The target is a cupin type-2 domain-containing protein from Actinomycetota.

Target sequence: MTASTECTVFKYTQKETGRRKAAHVLCRSDIVFAAVQVVRSGGETNLHSHGKLDGFWFVLRGAARFYTTDDEVLAELSAEEGILIPRGYPYWFESVGSEVLELLQVEASVTQYDTVRGFGEDRTDYTPRTTRDSDVMVLKDEA

Starting minibinder sequence: MLTYIIRVNLKGKDDEDIEEIIEDVKEFIEELKAEGTPDARLQAKGLEVVLDVLIKRLNGEEPEDYGPGISVTVNSDEIVVKVQEVRYYR

Folding the sequences together gives this model.
Amino acid sequence: MTASTECTVFKYTQKETGRRKAAHVLCRSDIVFAAVQVVRSGGETNLHSHGKLDGFWFVLRGAARFYTTDDEVLAELSAEEGILIPRGYPYWFESVGSEVLELLQVEASVTQYDTVRGFGEDRTDYTPRTTRDSDVMVLKDEA
Amino acid sequence: MLTYIIRVNLKGKDDEDIEEIIEDVKEFIEELKAEGTPDARLQAKGLEVVLDVLIKRLNGEEPEDYGPGISVTVNSDEIVVKVQEVRYYR
């Protein structure tokens, strides 16, 4: 994907999906990705980092707790609060409280979007990607 | 070469638990497809195999041969799927 020559107008439209975590893509360019993540109990991420992008998360609704290695708390955020996660920094997050969590996600890549590889090419997973109850675990087998 | 190992815990799981796992796997597949990286696509491919194996188990059927780069081990306590990227010459 090359640099855009046109502005993109987008709108976040909430849709009830019933899923524990859902992403609503807002826009994408060769170096920017933006989405709203809708997160319920069981929709938390694993501990991971991105080697080739910085990102920030901004709470639209609900509350989130962000963690780093050893589940050390980075921040507890409610509406209108956010956190910038620099490249290489390990983190995970979960929804807290009774409201559904809506997070604005924005990522800025140091490399252009690769239609084959996407923005997540340089992702490191420090813990397995799992389902909510850890009944299904996905492990990268480094050869 | 990309290789992923997927482990599914079946210990103590009844059919209702397996149906819940199936729904979780479907959601996970959708997330990975939205991510769209080569790593995510390979993981989704492996999870699609897991999904098929789980459905077959509920129906009392045996797993298939899923082709090159995929191995499946099934016992009463777990499913293990190894999925490896298959490369072609350039």

Every structure and outcome here is a computed prediction, and none has been confirmed by experiment.

Problem: How does the starting binder respond to I5Y in strand 1 and R41Q in helix 2?

Solution: The modelled interface deteriorates. Like isoleucine, Y5 pairs its backbone with the target's L139 and lies against D141, while Q41 loses a faint touch on the target's V116. These small differences do not explain the decline, and the starting design stays.

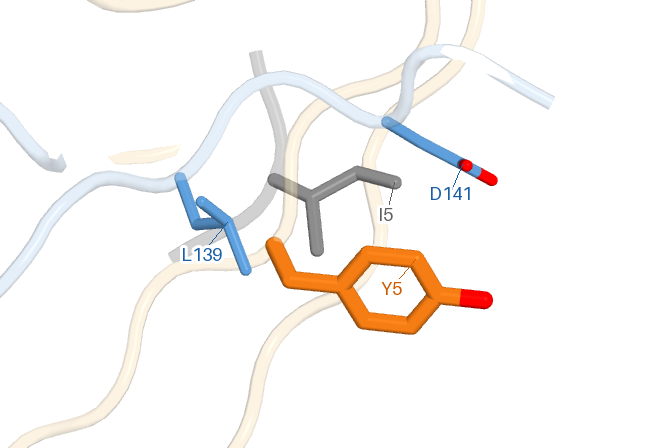
I5Y beside the target's L139 and D141, with the old side chain gray, the new one orange and target residues blue. These views use one predicted model apiece and draw its polar contacts as dashes; a bond that most other predictions lack is treated as absent in the text.

Problem: What happens with I5V, I21K in helix 1 and P38F in helix 2?

Solution: Predicted binding is improved, making this the best design so far. The binder's K21 adds salt bridges to the target's D133 and D135, an acidic patch that plausibly suits lysine. F38 rests on the target's G118, while V5 keeps its backbone bond but loses touch with the target's D141. No single change can be credited.

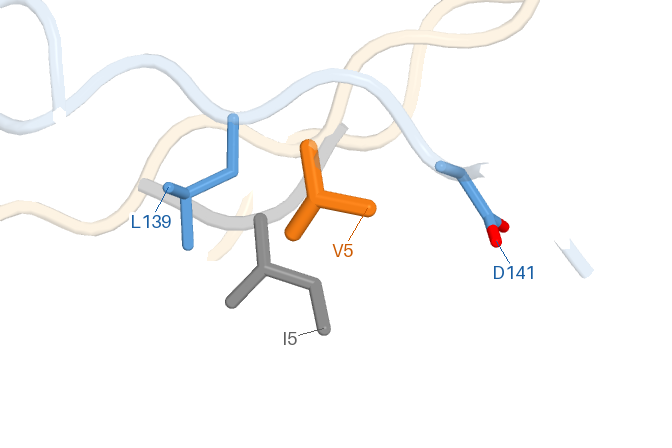
I5V with the target's L139 and D141.

Problem: What do V5T, K21I, F28W in helix 1 and F38E do together?

Solution: They are predicted to be harmful and are dropped. The binder shifts, its I21 cannot form the lysine's salt bridges, and E38 has no steady partner. The bulkier W28 keeps the target's V138 but trades R129 and T130 for R19, R132 and V136. T5 gains a hydrogen bond to the target's D141, evidently not enough to compensate.

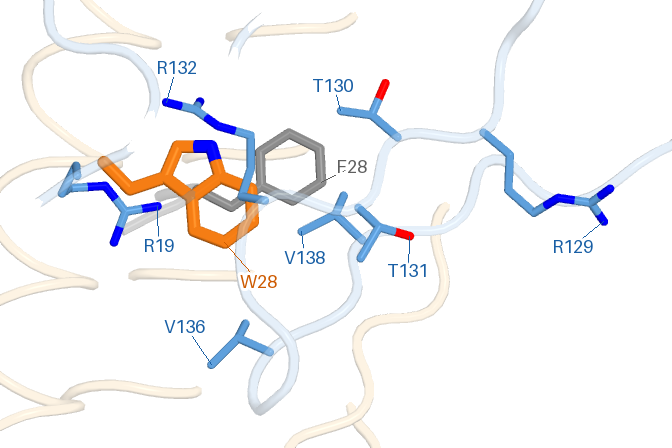
F28W among target residues including R19, R129, T130, R132, V136 and V138.

Problem: How does a candidate with V5I and, in helix 2, E48K fare?

Solution: The modelled interface improves, and both changes are kept. Isoleucine, one carbon larger than valine, again reaches the target's D141, and the binder's F38 gains a backbone hydrogen bond with the target's R117. K48 has no steady contact, so the restored packing is the likelier cause, though it is not tested alone.

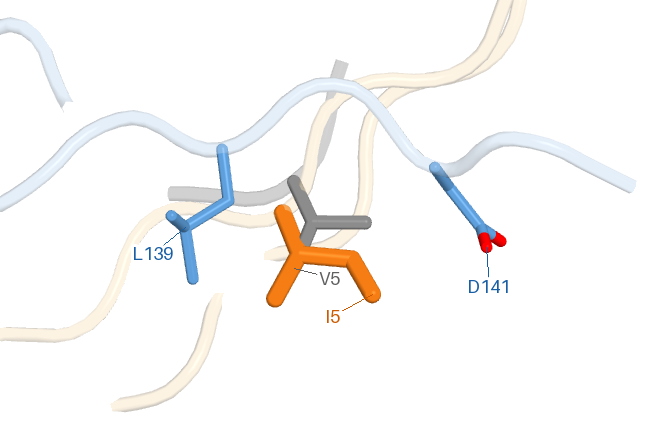
V5I with the target's L139 and D141.

Problem: What follows from N9P in strand 1 and R57M in helix 2?

Solution: Predicted binding is sharply reduced, and the candidate, which cannot be placed reliably, is discarded. The binder's N9 bonds to the target's D135 through both backbone and side chain, whereas R57 has no steady partner. Proline lacks a backbone NH and probably disrupts the strand pairing.

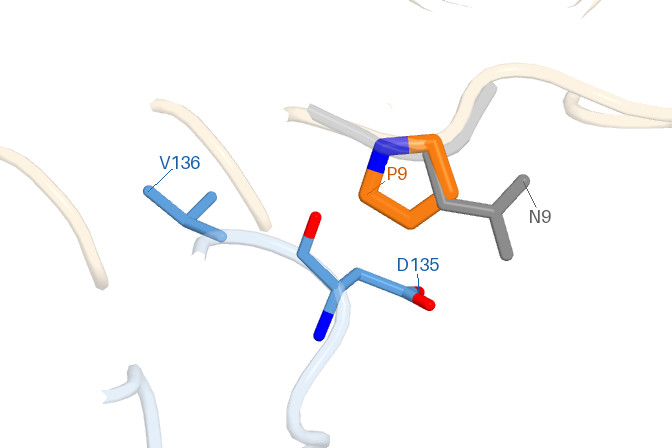
N9P laid onto the earlier pose, with the target's D135 and V136.

Problem: How does helix 1 take E27D, E30A, E31P and L32F?

Solution: The set is predicted to be very harmful, leaving no dependable binding position, and is dropped. In the best design so far, E27 and, faintly, E30 touch the target's R19, E31 forms a salt bridge with its K21, and L32 brushes its R129. Proline removes that bridge and may also bend the helix.

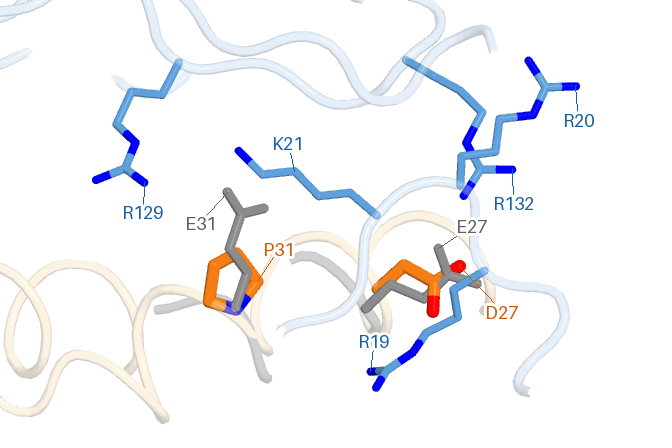
E27D and E31P laid onto the earlier pose, near the target's R19, R20, K21, R129 and R132.

Problem: What is the effect of R7K in strand 1, F28R and the loop change G69L?

Solution: The modelled interface deteriorates badly, with no trustworthy placement, so none is kept. The binder's R7 pairs with the target's M137 through its backbone, which lysine could also do, and G69 has no steady contact. F28R is more suspect, putting a positive charge where a ring lay against the target's R129, T130 and V138.

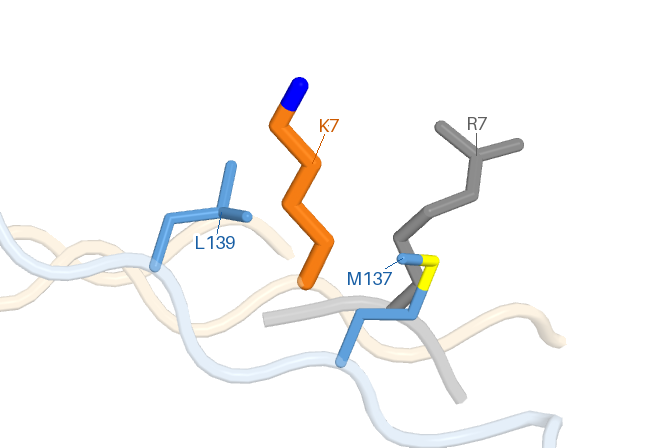
R7K with the target's M137 and L139.

Problem: What about I6F in strand 1, F28E and A34V in helix 1, and G36Q in the following loop?

Solution: Predicted binding is greatly reduced, the binder's position becomes uncertain, and the candidate is rejected. The binder's I6 and F28 both cover the target's V138, a nonpolar contact that glutamate probably suits poorly. A34 and G36 lie by the target's R28, where added bulk could also matter.

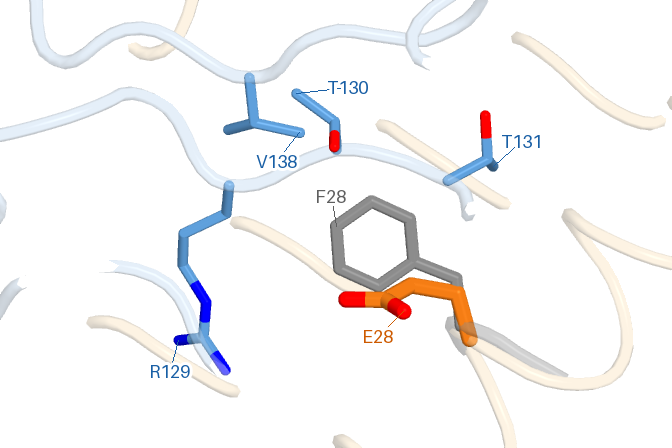
F28E laid onto the earlier pose, with the target's R129, T130, T131 and V138.

Problem: What comes of D24R in helix 1 and the loop change T37D?

Solution: The pair is predicted to be strongly harmful and is set aside. The binder's D24 lay against the target's T131, near the like-charged D133. Arginine touches D133 but approaches the target's positive R20. D37 puts a negative charge by the target's E121, where threonine was neutral. Either repulsion could contribute.

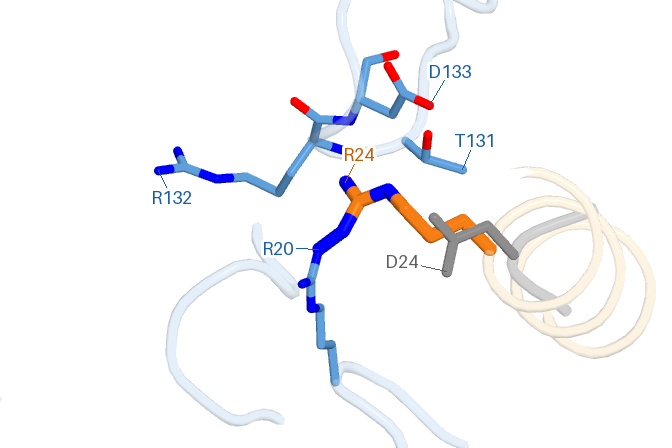
D24R with the target's R20, T131, R132 and D133.

Problem: How do the charge reversals E31K in helix 1 and K82E in strand 3 play out?

Solution: The modelled interface deteriorates markedly, and neither is kept. The binder's position 31 exchanges a salt bridge with the target's K21 for likely repulsion from that lysine and R129. Position 82 loses its bridge to the target's D141. New contacts at the binder's N-terminus apparently cannot make up for this.

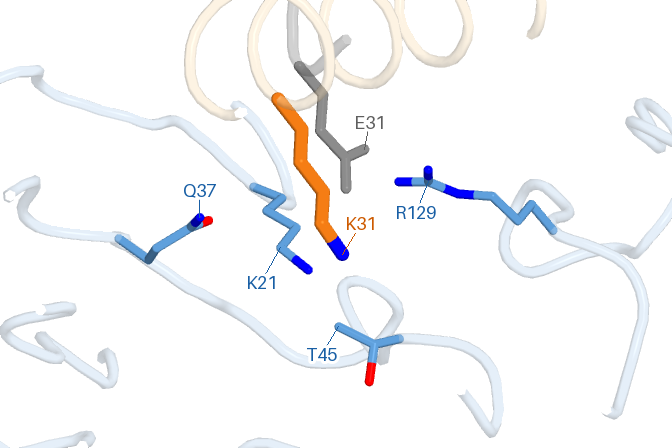
E31K with the target's K21, Q37, T45 and R129.

Problem: What results from N9H, E27K, E30V and the loop change E85K?

Solution: Predicted binding is heavily reduced, with no credible placement, so the best design so far stands. The binder gives up acids beside the target's R19 (E27 and E30) and R117 (E85), and lysines there would probably be repelled. Histidine may also disturb the bond from the binder's N9 to the target's D135.

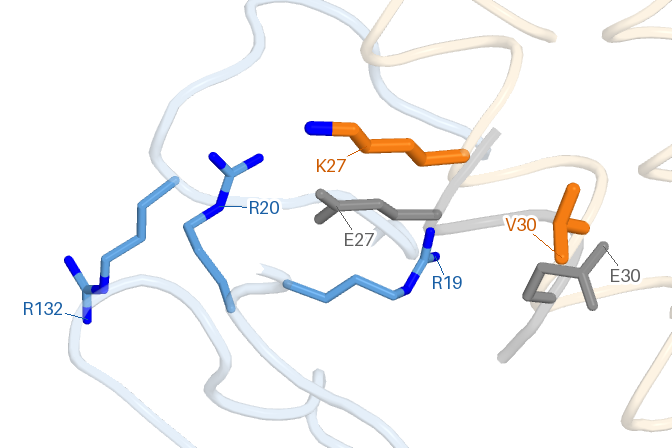
E27K and E30V near the target's R19, R20 and R132.

Problem: How does the binder fare with R7Y, E27A, R41K and K82E?

Solution: The modelled interface deteriorates steeply, and the candidate is dropped. Y7 keeps its backbone bond and adds packing on the target's L139, but A27 only grazes the target's R19, and K41 remains marginal. K82E again removes the salt bridge to the target's D141, making it a recurring suspect. The binder's E85 also loses the target's R117.

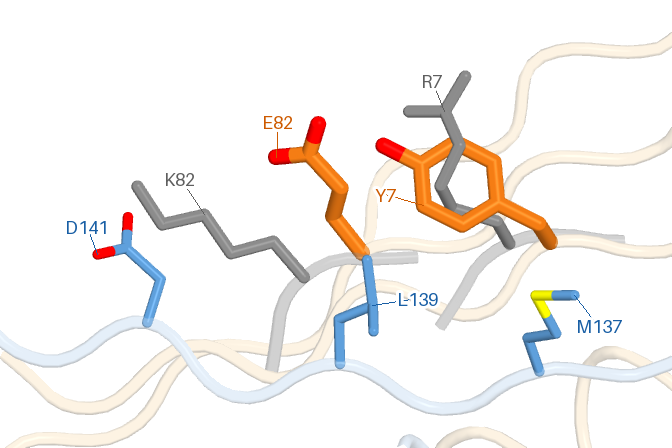
R7Y and K82E with the target's M137, L139 and D141.

Problem: What do T37K and, in strand 2, S71T bring?

Solution: They are predicted to be helpful and are carried forward. Threonine at binder position 37 touched only the target's E121, while lysine also meets Y113 and forms a salt bridge with E107. A long, positive side chain seems to suit this acidic site, where aspartate faced a like charge. T71 has no steady contact, so K37 is the likelier contributor.

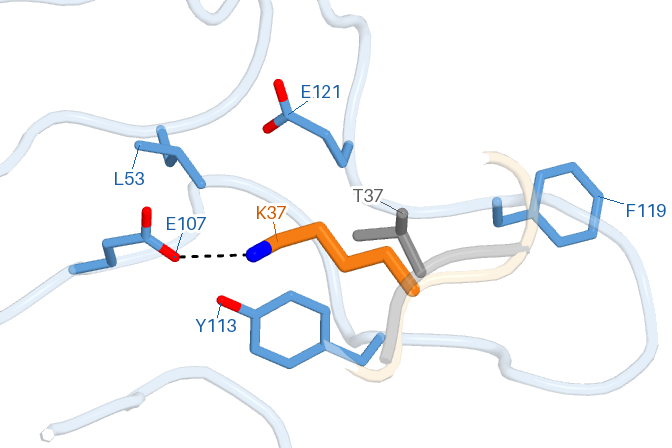
T37K with the target's L53, E107, Y113, F119 and E121.

Problem: What happens with Y4E in strand 1 and E35Q in helix 1?

Solution: Predicted binding is severely reduced, no reliable arrangement emerges, and both are discarded. The binder's Y4 lies across the target's V138 and K140, and its E35 forms a salt bridge with the target's R129. Losing the ring, the charge or both could be responsible.

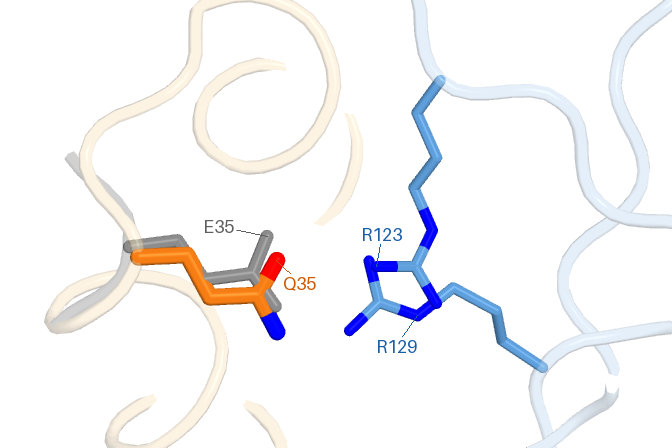
E35Q laid onto the earlier pose, with the target's R123 and R129.

Problem: What is the effect of E16K and K33E in helix 1, with A40S and K56R in helix 2?

Solution: The modelled interface improves, and all four join the best design so far. None steadily touches the target before or after, so any effect is presumably indirect. Elsewhere, the binder's E30 gains a salt bridge with the target's R19, E27 bonds to the backbone of the target's K21, and K37 meets the target's F119.

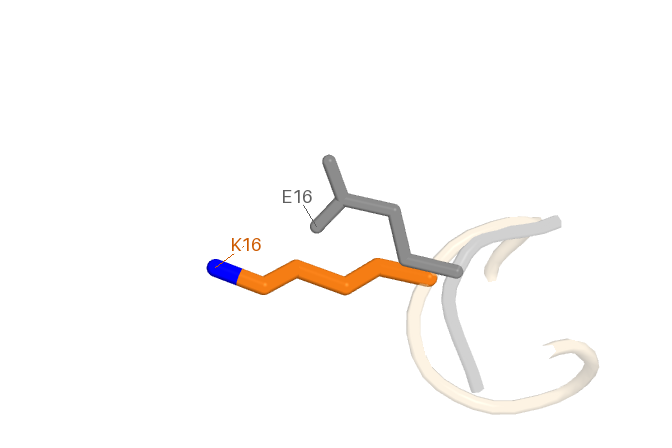
E16K, with no target residue close enough to be drawn.

Problem: How does a candidate with R7I and the helix 1 changes V25A, E27Q and E30Q perform?

Solution: It is predicted to be very harmful and is not kept. I7 preserves the backbone pairing, but the smaller A25 loses the target's V136. Q27 loses its bonds to the backbone of the target's R20 and K21, and Q30 loses the bridge to R19. The binder shifts, suggesting that these contacts help seat helix 1.

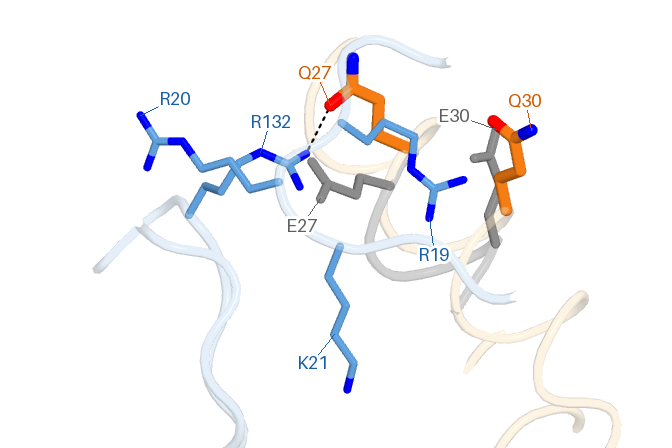
E27Q and E30Q with the target's R19, R20, K21 and R132.

Problem: What follows from E30R, E35A and E85D?

Solution: Predicted binding is drastically reduced, the placement is unreliable, and the candidate is rejected. These binder glutamates form salt bridges with the target's R19, R129 and R117, respectively. The first charge is reversed, the second removed and the third put on a shorter side chain, so all three bridges are at risk.

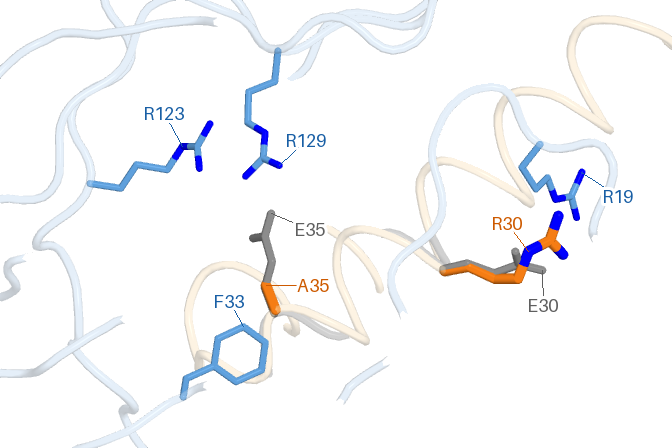
E35A and E30R laid onto the earlier pose, with the target's R19, F33, R123 and R129.

Problem: What do A34V, F38D and R41Y do?

Solution: The modelled interface deteriorates, so the best design so far stays. V34 adds contact with the target's A23. D38 bonds to the backbone of the target's G118, but gives up the ring's contact with V116 and sits near the like-charged E121. Y41 loses arginine's bond to the backbone of the target's T115. The losses appear to outweigh the gains.

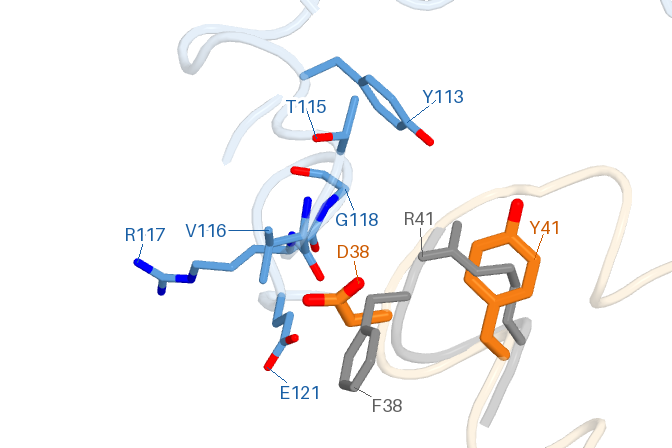
F38D and R41Y with the target's Y113, T115, V116, R117, G118 and E121.

Problem: What happens when K21I, K37T and T71S restore three starting residues?

Solution: The reversal is predicted to be strongly harmful and is dropped. The binder's I21 and T37 still touch the target's D135 and F119, but the salt bridges to D133, D135 and E107 vanish. S71 has no steady contact. This suggests that charge matters at one or both lysines.

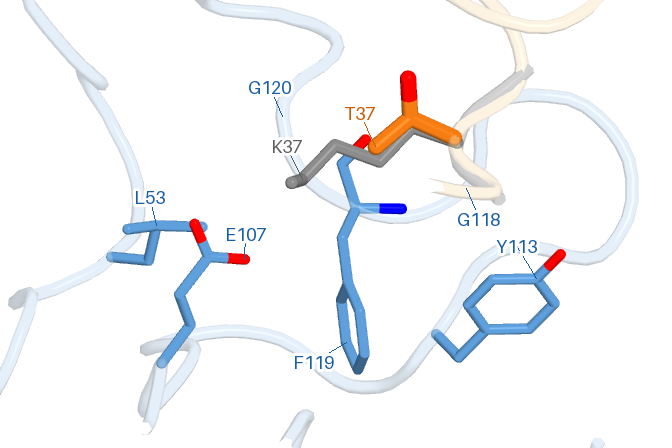
K37T with target residues including E107, Y113 and F119.

The best design overall is the candidate that introduces E16K, K33E, A40S and K56R, which also carries I21K, T37K, P38F, E48K and S71T. Its interface is confidently modelled, and its predicted binding is much improved over the start.

Final sequence: MLTYIIRVNLKGKDDKDIEEKIEDVKEFIEELEAEGKFDSRLQAKGLKVVLDVLIRRLNGEEPEDYGPGITVTVNSDEIVVKVQEVRYYR

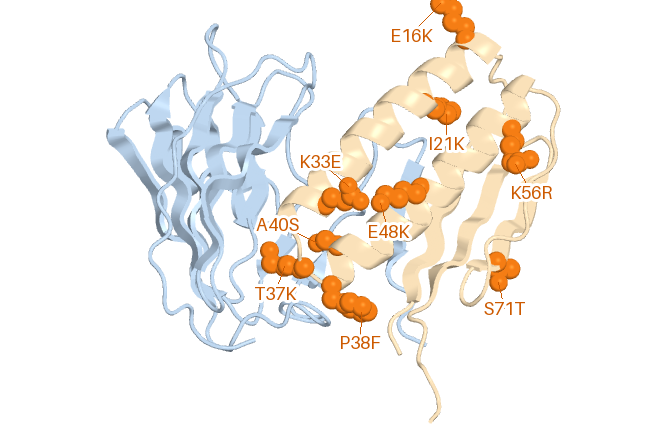
The final complex, with the target pale blue, the binder pale orange and side chains that differ from the start as orange spheres.

The predictions favor a binder whose first strand pairs through T3, I5, R7 and N9 with the target's D141, L139, M137 and D135. Nonpolar contacts reinforce this pairing: the binder's Y4, I6 and F28 cover the target's V138, while V8 and V25 meet its V136. The binder's F38 adds a ring against the target's V116 and R117.

Around this core, the predictions favor matched charges. Lysines at binder positions 21, 37 and 82 suit the target's D133 and D135, E107, and D141, respectively. Glutamates at binder positions 27, 30, 31, 35 and 85 suit the target's basic R19, K21, R129 and R117. They disfavor neutralizing or reversing these charges, proline in the pairing strand or helix 1, and charged replacements for the rings at binder positions 4, 28 and 38. Since every candidate combines several changes, each single-position preference remains an inference.